A helical minibinder for a Yippee domain-containing protein

A phenylalanine lay among valine, alanine and methionine side chains on the strands of the target, a Yippee domain-containing protein from Lamiales. Loops bearing histidine, asparagine, threonine and proline completed the site. All structures and binding outcomes reported here were computational predictions, not experimental measurements.

Target sequence: METTTLVRFDQNEDASFYLCRQCKTHVALQQELLHKIVHNHHGLFNNMVNVALGQNYAVVTDQITATASCINCNSNFGAKFISLKFETPAIKAGRFMIDMTNLLLWKGNRLVYAHTEEPVQNA

Starting binder: MSLEELSRRLGSPELRRELRSPEGQEEYFRALAEVAERHARRGDEEAVDFAVVLAWAVVLANLSKGTMGREEARLYLEIIEAKARAR

This is the structural model for those sequences.
């Protein structure tokens, strides 16, 4: 089994998913975004793919996060909740808090910046 | 101050700069704790949940930038989580 094989989503006109801004590795289906914090450009994701986890970072005794980055290019996305003392409906272990300025969005037939949904300019 | 206003303030460049300081962080979390407690006492679970989301967003952003210490992050999260469970 090859551990370096990246997950790829189907790129059809009904598909919407997020990509790494730097290398375009696919990272999450659009429906995995649970909350978008518009003003600081962060998003809470239920699940992601092709993400590497860094060292665990204890915020409090029973509350641990890990840095989350692109498995392909190491671009820093944010953090994954590893262990939580108290969970809420939104904040649960396994979920990700991501800086969406580091993502693109494939929106069926075009590529946009994830946080603004403005078209990506190709040079 | 309302929850909507606290969310909107994260978008202001001026207020985001203030949130990098210990004084600005303390002011923000004091207001967020009051709002979280108010909504918790009303049984407004959706608003309480979002208040917790805002708390984590601010903490993680500042931890990543080195503008908040681990002890301050622990304190702020514990306060918000306690207020979120108020009756």
């Amino acid at each position: 089994m090859e551990t370096t094989t990246l997950v790829r989503f189907d790129q059809n006109e009904d598909a919407s998913f997020y990509l790494c801004r730097q290398c375009k590795t696919h990272v999450a289906l659009q429906q995995e975004l649970l909350h978008k914090i518009v003003h600081n450009h962060h998003g809470l994701f239920n699940n992601m793919v092709n993400v590497a986890l860094g060292q665990n970072y204890a915020v409090v005794t029973d509350q641990i996060t890990a840095t989350a980055s692109c498995i392909n290019c190491n671009s820093n996305f944010g953090a994954k909740f590893i262990s939580l003392k108290f969970e809420t409906p939104a904040i649960k272990a396994g979920r990700f808090m991501i800086d969406m300025t580091n993502l693109l969005l494939w929106k069926g037939n075009r590529l946009v910046y994830a946080h603004t949904e403005e078209p990506v300019q190709n040079a | 101050m309302s929850l909507e206003e606290l969310s909107r303030r994260l978008g202001s460049p001026e207020l985001r700069r203030e949130l990098r300081s210990p004084e600005g962080q303390e002011e923000y979390f004091r207001a967020l704790a009051e709002v979280a407690e108010r909504h918790a006492r009303r049984g407004d679970e959706e608003a309480v949940d979002f208040a917790v989301v805002l708390a984590w967003a601010v903490v993680l952003a500042n931890l990543s930038k080195g503008t908040m210490g681990r002890e301050e992050a622990r304190l702020y999260l514990e306060i918000i989580e306690a207020k979120a469970r108020a009756r």

The binder's fourth helix crossed the site, with Trp56 and Leu60 against the target's Phe81 and Asp49 at its Thr88 loop. The first and fifth helices made flanking contacts. Each variant was built on, and compared with, the reference: the best design up to that point, initially the starting binder. All changes were in the binder.

The first variant changed serine 7 to aspartate, leucine 60 to glutamine and leucine 63 to glutamine, and it ranked lower. Leu60 had covered the target's Ala79, Phe81 and Met97, whereas glutamine lay against Gly78 and Met97. Loop residue 63 lost its packing on the target's Tyr57, and residue 7 stayed peripheral. Polar amides were probably poor partners for these nonpolar surfaces.

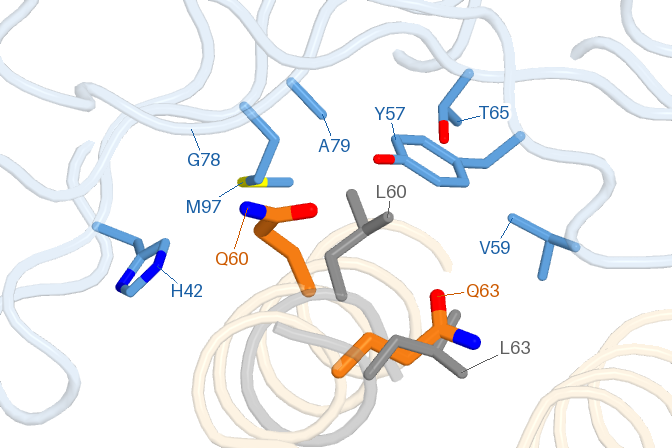
Leucines 60 and 63 to glutamine near target Tyr57, Ala79 and Met97, with old side chains gray, new ones orange and target residues blue. Each close-up shows one of several predicted models, with close polar atoms joined by dashes; a bond that most other predictions lack is treated as absent in the text.

Aspartate 49 to tryptophan, tryptophan 56 to phenylalanine and arginine 70 to isoleucine were together strongly disfavored by the calculation. No reliable complex emerged. Asp49 had hydrogen-bonded to the target's Thr88 and Ala90 backbone, Trp56 had spanned its Val59, Phe81, Leu84 and Ile91, and Arg70 had rested on its Tyr57. Any of these could have mattered.

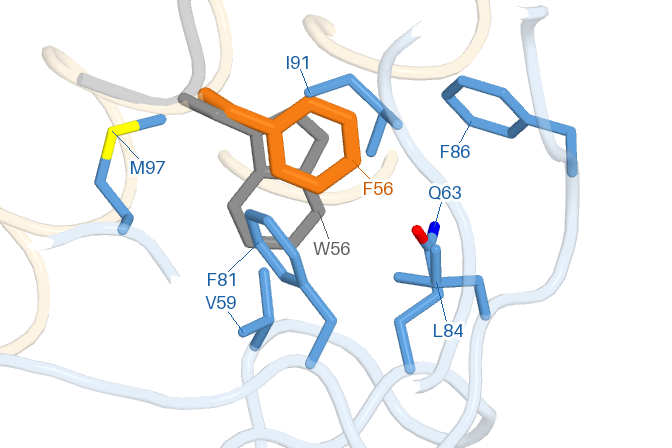
Tryptophan 56 to phenylalanine, with target Val59, Phe81, Leu84 and Ile91.

With arginine 70 to phenylalanine and arginine 74 to methionine, both in the fifth helix, the modelled interaction got weaker. Methionine preserved the contact with the target's Val60, but phenylalanine left Tyr57 and only grazed Ala58 and Val59. The rigid ring may have lacked arginine's flexible reach.

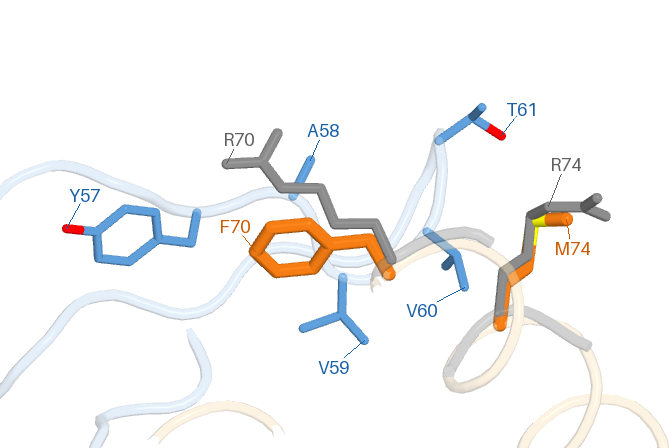
Arginine 70 to phenylalanine and arginine 74 to methionine, beside target Tyr57 through Thr61.

A variant combining aspartate 49 to phenylalanine with valine 53 to tryptophan ranked far lower. It could not be placed on the target with confidence. Val53 had sat against the target's Ile37 and Ile91, where an indole may have been too bulky, and phenylalanine could not supply aspartate's hydrogen bonds.

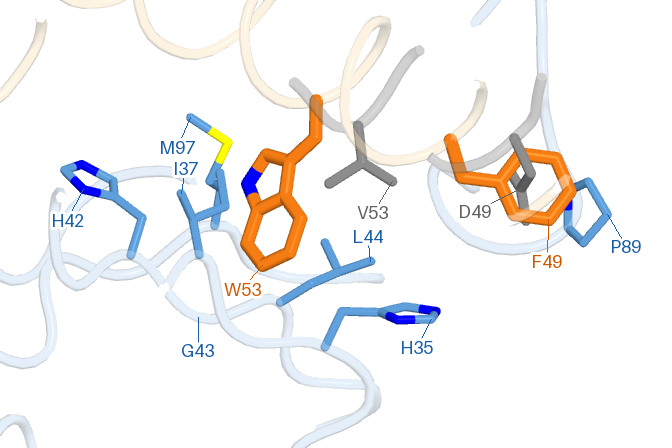
Valine 53 to tryptophan and aspartate 49 to phenylalanine, near target His35, Ile37 and Pro89.

Arginine 8 to histidine and glutamate 78 to leucine were jointly predicted to be neutral. In the first helix, histidine made less contact with the target's His39 than arginine had. In the fifth, Leu78 and its neighbor Leu77 settled on the target's Val60, perhaps offsetting the loss. The reference was unchanged.

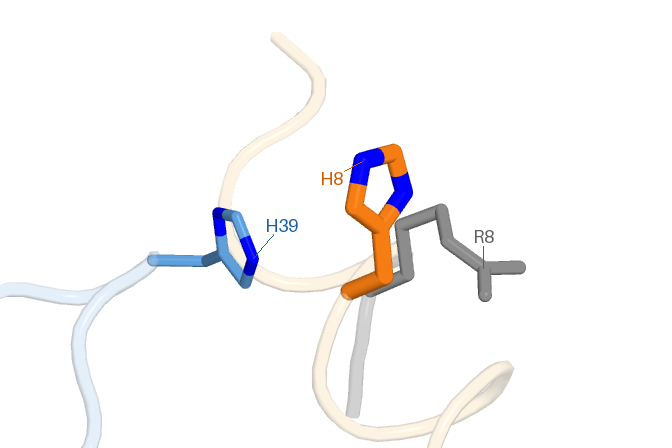
Arginine 8 to histidine, beside target His39.

Changing aspartate 49 to serine and glutamate 81 to lysine made the modelled interaction much weaker. Serine kept the hydrogen bond to the target's Ala90 backbone but lost the one to Thr88, along with the packing on Pro89. Lys81 touched the target's Phe86 but gave up glutamate's bond to Gln63 and came near the target's Lys85, where like charges would be expected to repel.

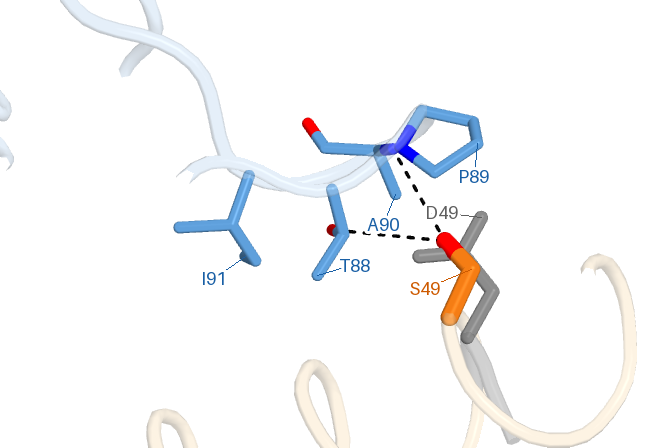
Aspartate 49 to serine, at the target loop from Thr88 to Ile91.

Aspartate 49 to phenylalanine, phenylalanine 50 to histidine and valine 52 to histidine, all in the fourth helix, were predicted to be highly deleterious. Phe49 lay against the target's His35, Leu44, Pro89 and Ala90, His50 hydrogen-bonded to His35, and His52 maintained contact with Thr88. However, residue 49 no longer hydrogen-bonded to the loop, and the binder's Val53 left the target's Ile91. The added contacts apparently did not compensate.

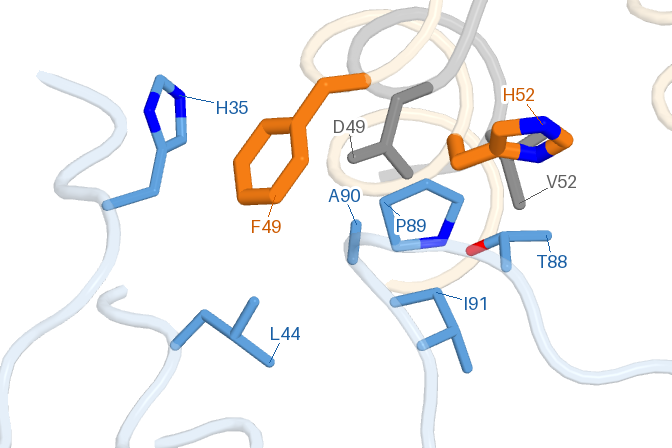
Aspartate 49 to phenylalanine and valine 52 to histidine, with target His35, Leu44, Thr88 and Pro89.

The calculation strongly disfavored the combination of phenylalanine 50 to methionine, tryptophan 56 to phenylalanine and arginine 70 to glutamine. Met50 gained packing on the target's His35, and Gln70 traded Tyr57 for a hydrogen bond to the Ala58 backbone. Phe56 still reached the target's Phe81 and Ile91 but no longer Val59 or Leu84, suggesting that a single ring was too small for this surface.

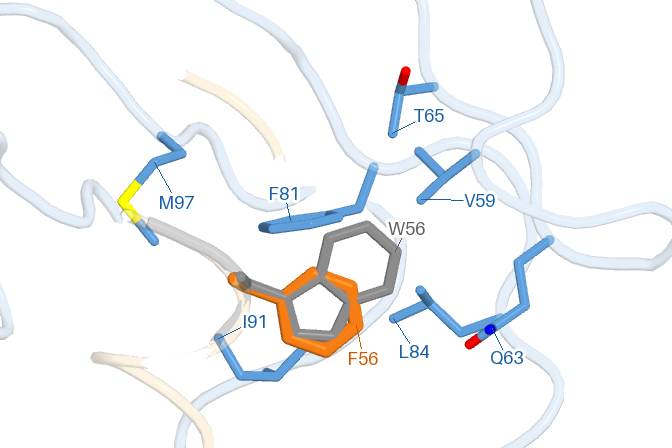
Tryptophan 56 to phenylalanine, among target Val59, Phe81, Leu84 and Ile91.

Arginine 8 to isoleucine with aspartate 49 to glutamate ranked lower. Both new residues retained their predecessors' contacts, Ile8 with the target's His39 and Glu49 with its Thr88 loop. Elsewhere, the binder's Val52 came off Thr88 and its Gly11 gained a backbone hydrogen bond to His39. These small differences offered no clear explanation.

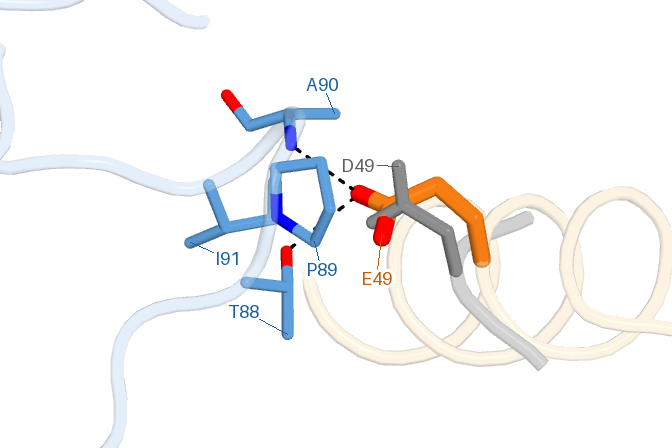
Aspartate 49 to glutamate, beside target Thr88, Pro89 and Ala90.

Leucine 10 to isoleucine and lysine 83 to tyrosine were favored by the calculation, and the variant became the reference. The contacts did not show why. Residue 10 went from resting on the target's Asn40 to skimming Val38, residue 83 had no consistent partner before or after, and the binder's Asp49 even lost its hydrogen bonds to the loop.

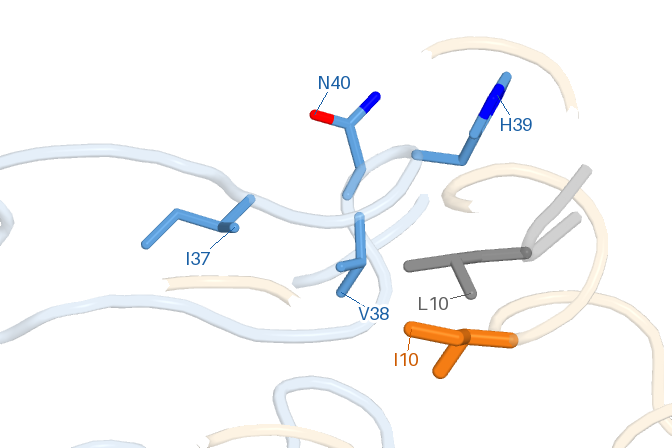
Leucine 10 to isoleucine, near target Val38, His39 and Asn40.

The modelled interaction got stronger with aspartate 49 to glutamate, alanine 57 to isoleucine and threonine 67 to proline, and all three were carried forward. The binder shifted on the target, and Glu49 restored the hydrogen bonds to Thr88 and the Ala90 backbone. Where alanine had made only marginal contact, Ile57 met the target's Ile37, Asn40, His42 and Met97, plausibly filling spare room. Pro67 lay in a loop off the interface. Since Glu49 had also appeared in a lower-ranked variant, its value may have depended on the accompanying changes.

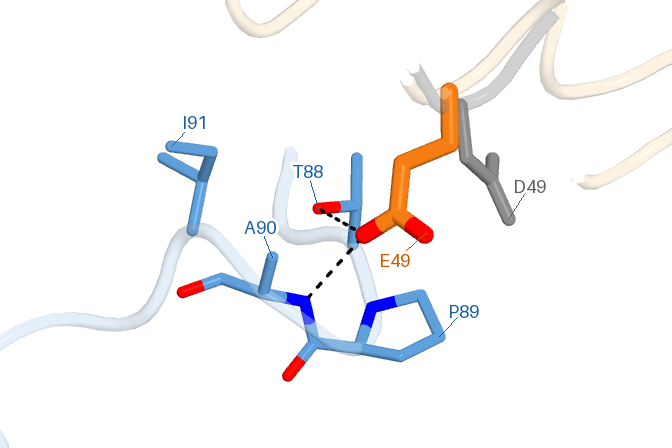
Aspartate 49 to glutamate, with the target loop from Thr88 to Ile91.

Next, glutamate 49 to serine and tyrosine 76 to lysine ranked far below the reference. The short serine made no hydrogen bond to the Thr88 loop and hardly reached it. In the fifth helix, Tyr76 had lain on the target's Val60 and hydrogen-bonded to its Gln63; lysine did neither, and the binder's Leu77 also left Val60.

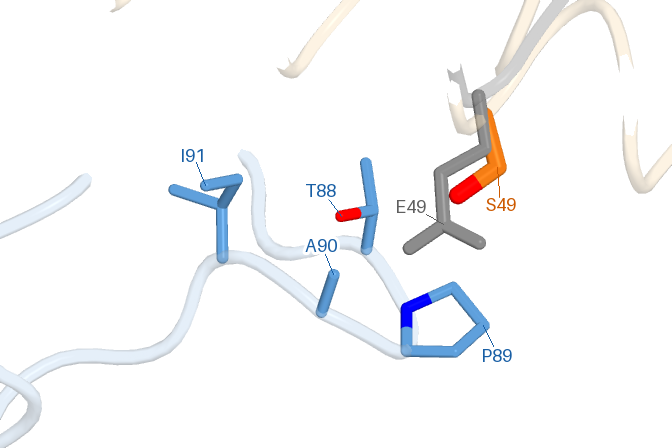
Glutamate 49 to serine, near target Thr88 and Pro89.

Isoleucine 10 to threonine and valine 53 to glutamate were predicted to be markedly deleterious. Thr10 lost contact with the target's Asn40. Glu53 hydrogen-bonded to His35 and still touched Ile91, but left Ile37, while the binder moved and Glu49 lost its bond to Thr88. A charge beside the target's isoleucines was a likely liability.

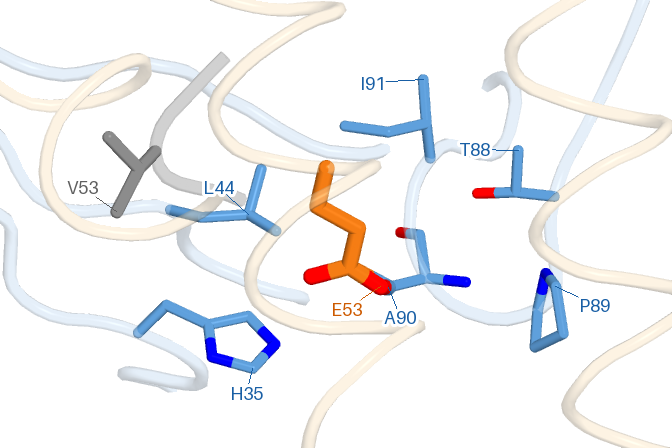
Valine 53 to glutamate near target His35 and Ile91, with the old binder laid onto the new pose.

Serine 7 to asparagine plus leucine 60 to lysine greatly weakened the modelled interaction. No dependable binding arrangement was found. Ser7 had only brushed the target's His39 and Asn40, whereas Leu60 had been seated on Thr65, Ala79, Phe81 and Met97. The cost of burying a charge there made lysine the likelier cause.

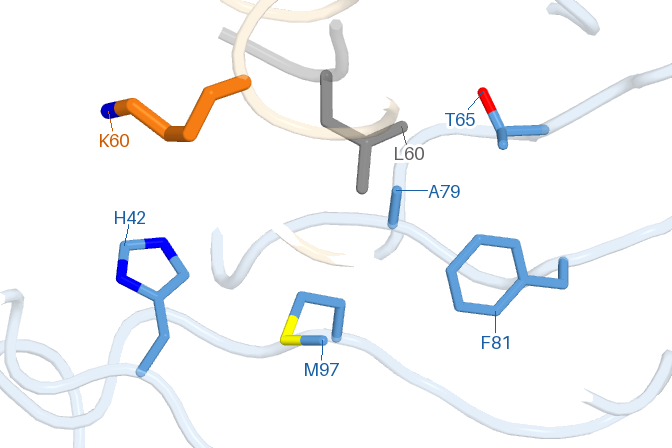
Leucine 60 to lysine, with target Thr65, Ala79, Phe81 and Met97.

Tyrosine 76 to phenylalanine and alanine 84 to glutamate were predicted to be beneficial, giving a new reference. Without its hydroxyl, residue 76 lost the bond to the target's Gln63 but lay on Val59 as well as Val60. Glu84 made only glancing contact with the target's Phe86 and Glu87. Taken with the lysine variant, this suggested that the ring at 76 mattered more than the hydrogen bond.

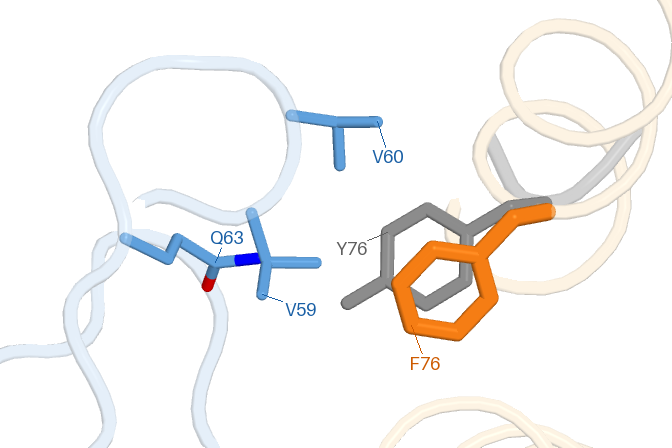
Tyrosine 76 to phenylalanine, beside target Val59, Val60 and Gln63.

Isoleucine 10 to alanine with phenylalanine 50 to arginine ranked about level, so the reference stayed. Ala10 drew back from the target's Asn40 and Arg50 left Ile37. The binder's Val53 took up contact with Ile37, however, and its Ser7 rearranged its hydrogen bonding to involve Val38 as well as Asn40. Neighbors thus seemed able to cover for both residues.

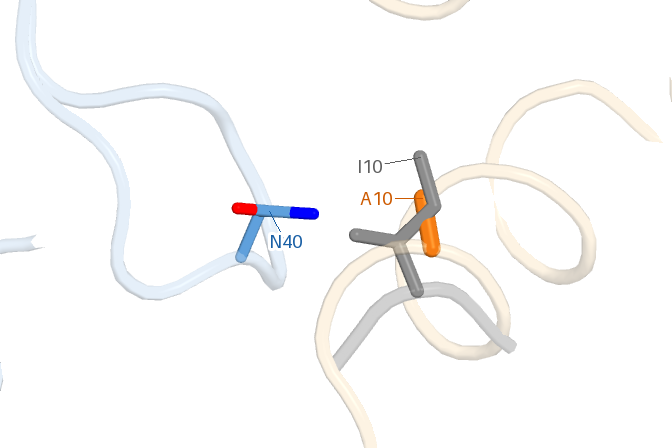
Isoleucine 10 to alanine, beside target Asn40.

Valine 52 to serine and tyrosine 83 to asparagine were heavily disfavored. Residue 52 was at the fringe of the target's Thr88 in either form. Tyr83, however, had by now come to rest on Thr88, and asparagine found no lasting partner. The binder's Leu77 also left the target's Thr61. Losing the ring may have contributed, as may serine's poor helix propensity.

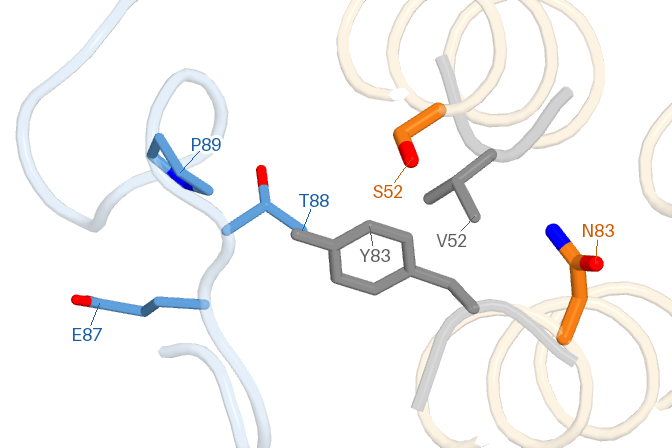
Tyrosine 83 to asparagine and valine 52 to serine, near target Glu87, Thr88 and Pro89.

Leucine 60 to alanine and isoleucine 80 to leucine left the modelled interaction essentially unchanged and were not kept. Ala60 retained only Met97 of leucine's target partners. Leu80 added the target's Gln63 to its contact with Phe86, and fourth-helix residues 52, 53 and 57 gained packing. Those gains may have masked a cost, or position 60 may simply have tolerated a small nonpolar residue.

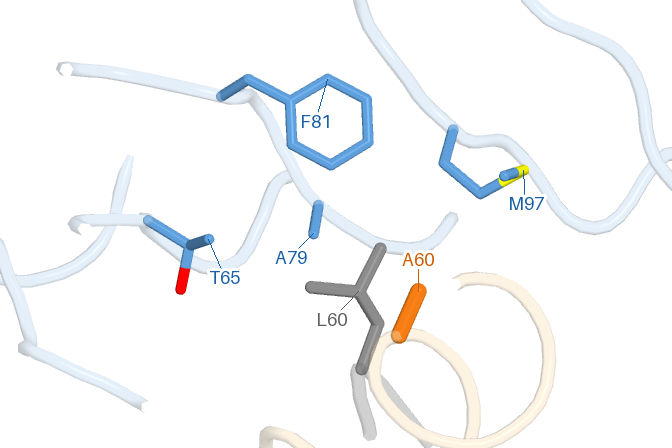
Leucine 60 to alanine, with target Thr65, Ala79, Phe81 and Met97.

A variant with glycine 11 to methionine and phenylalanine 50 to proline ranked far lower. Its placement on the target was uncertain. Gly11 had lain near the target's His39 and Asn40, possibly with little room for a side chain. Phe50 had touched Ile37, but since arginine had been tolerated there, proline's tendency to disrupt helices was a better explanation than the lost contact.

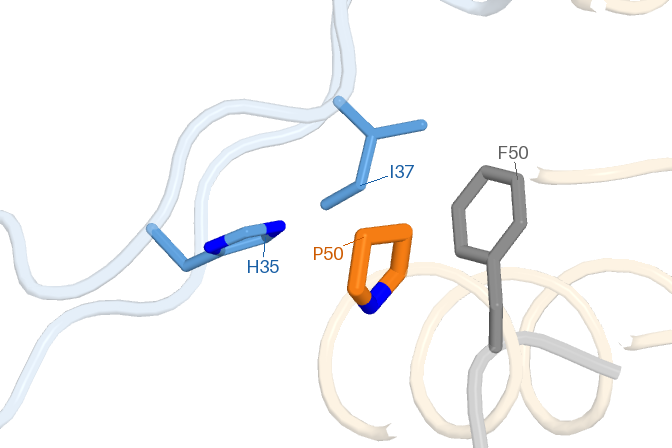
Phenylalanine 50 to proline, near target His35 and Ile37.

The best design overall carried Ile10, Glu49, Ile57, Pro67, Phe76, Tyr83 and Glu84. It ranked far above the starting binder, and its interface was predicted with confidence.

Final binder: MSLEELSRRIGSPELRRELRSPEGQEEYFRALAEVAERHARRGDEEAVEFAVVLAWIVVLANLSKGPMGREEARLFLEIIEAYERAR

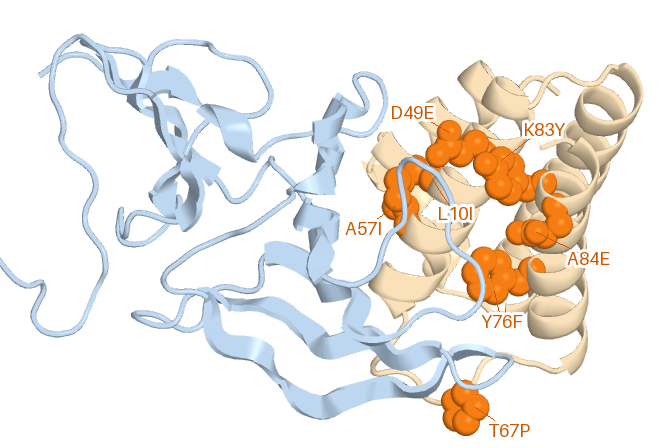
The final complex, with the target pale blue, the binder pale orange and side chains that differ from the start as orange spheres.

The predictions favored a nonpolar face on the fourth helix: tryptophan at 56 over the target's Val59, Phe81, Leu84 and Ile91, valine at 53 against Ile91, isoleucine at 57 against His42 and Met97, and leucine at 60 on Ala79 and Phe81, although alanine was tolerated there alongside Leu80. At binder position 49 they favored an acidic side chain able to hydrogen-bond to the Thr88 loop. On the fifth helix they favored aromatic rings at 76, over the target's Val59 and Val60, and at 83, beside Thr88. Binder positions 10 and 50 appeared more forgiving.

Changes always came in groups, so these preferences remained inferences. The calculation disfavored variants with polar or charged residues at 53 or 60, tryptophan at 53, a smaller ring at 56, serine or an aromatic at 49, proline at 50, lysine at 81 near the target's Lys85, or any tested replacement for Arg70.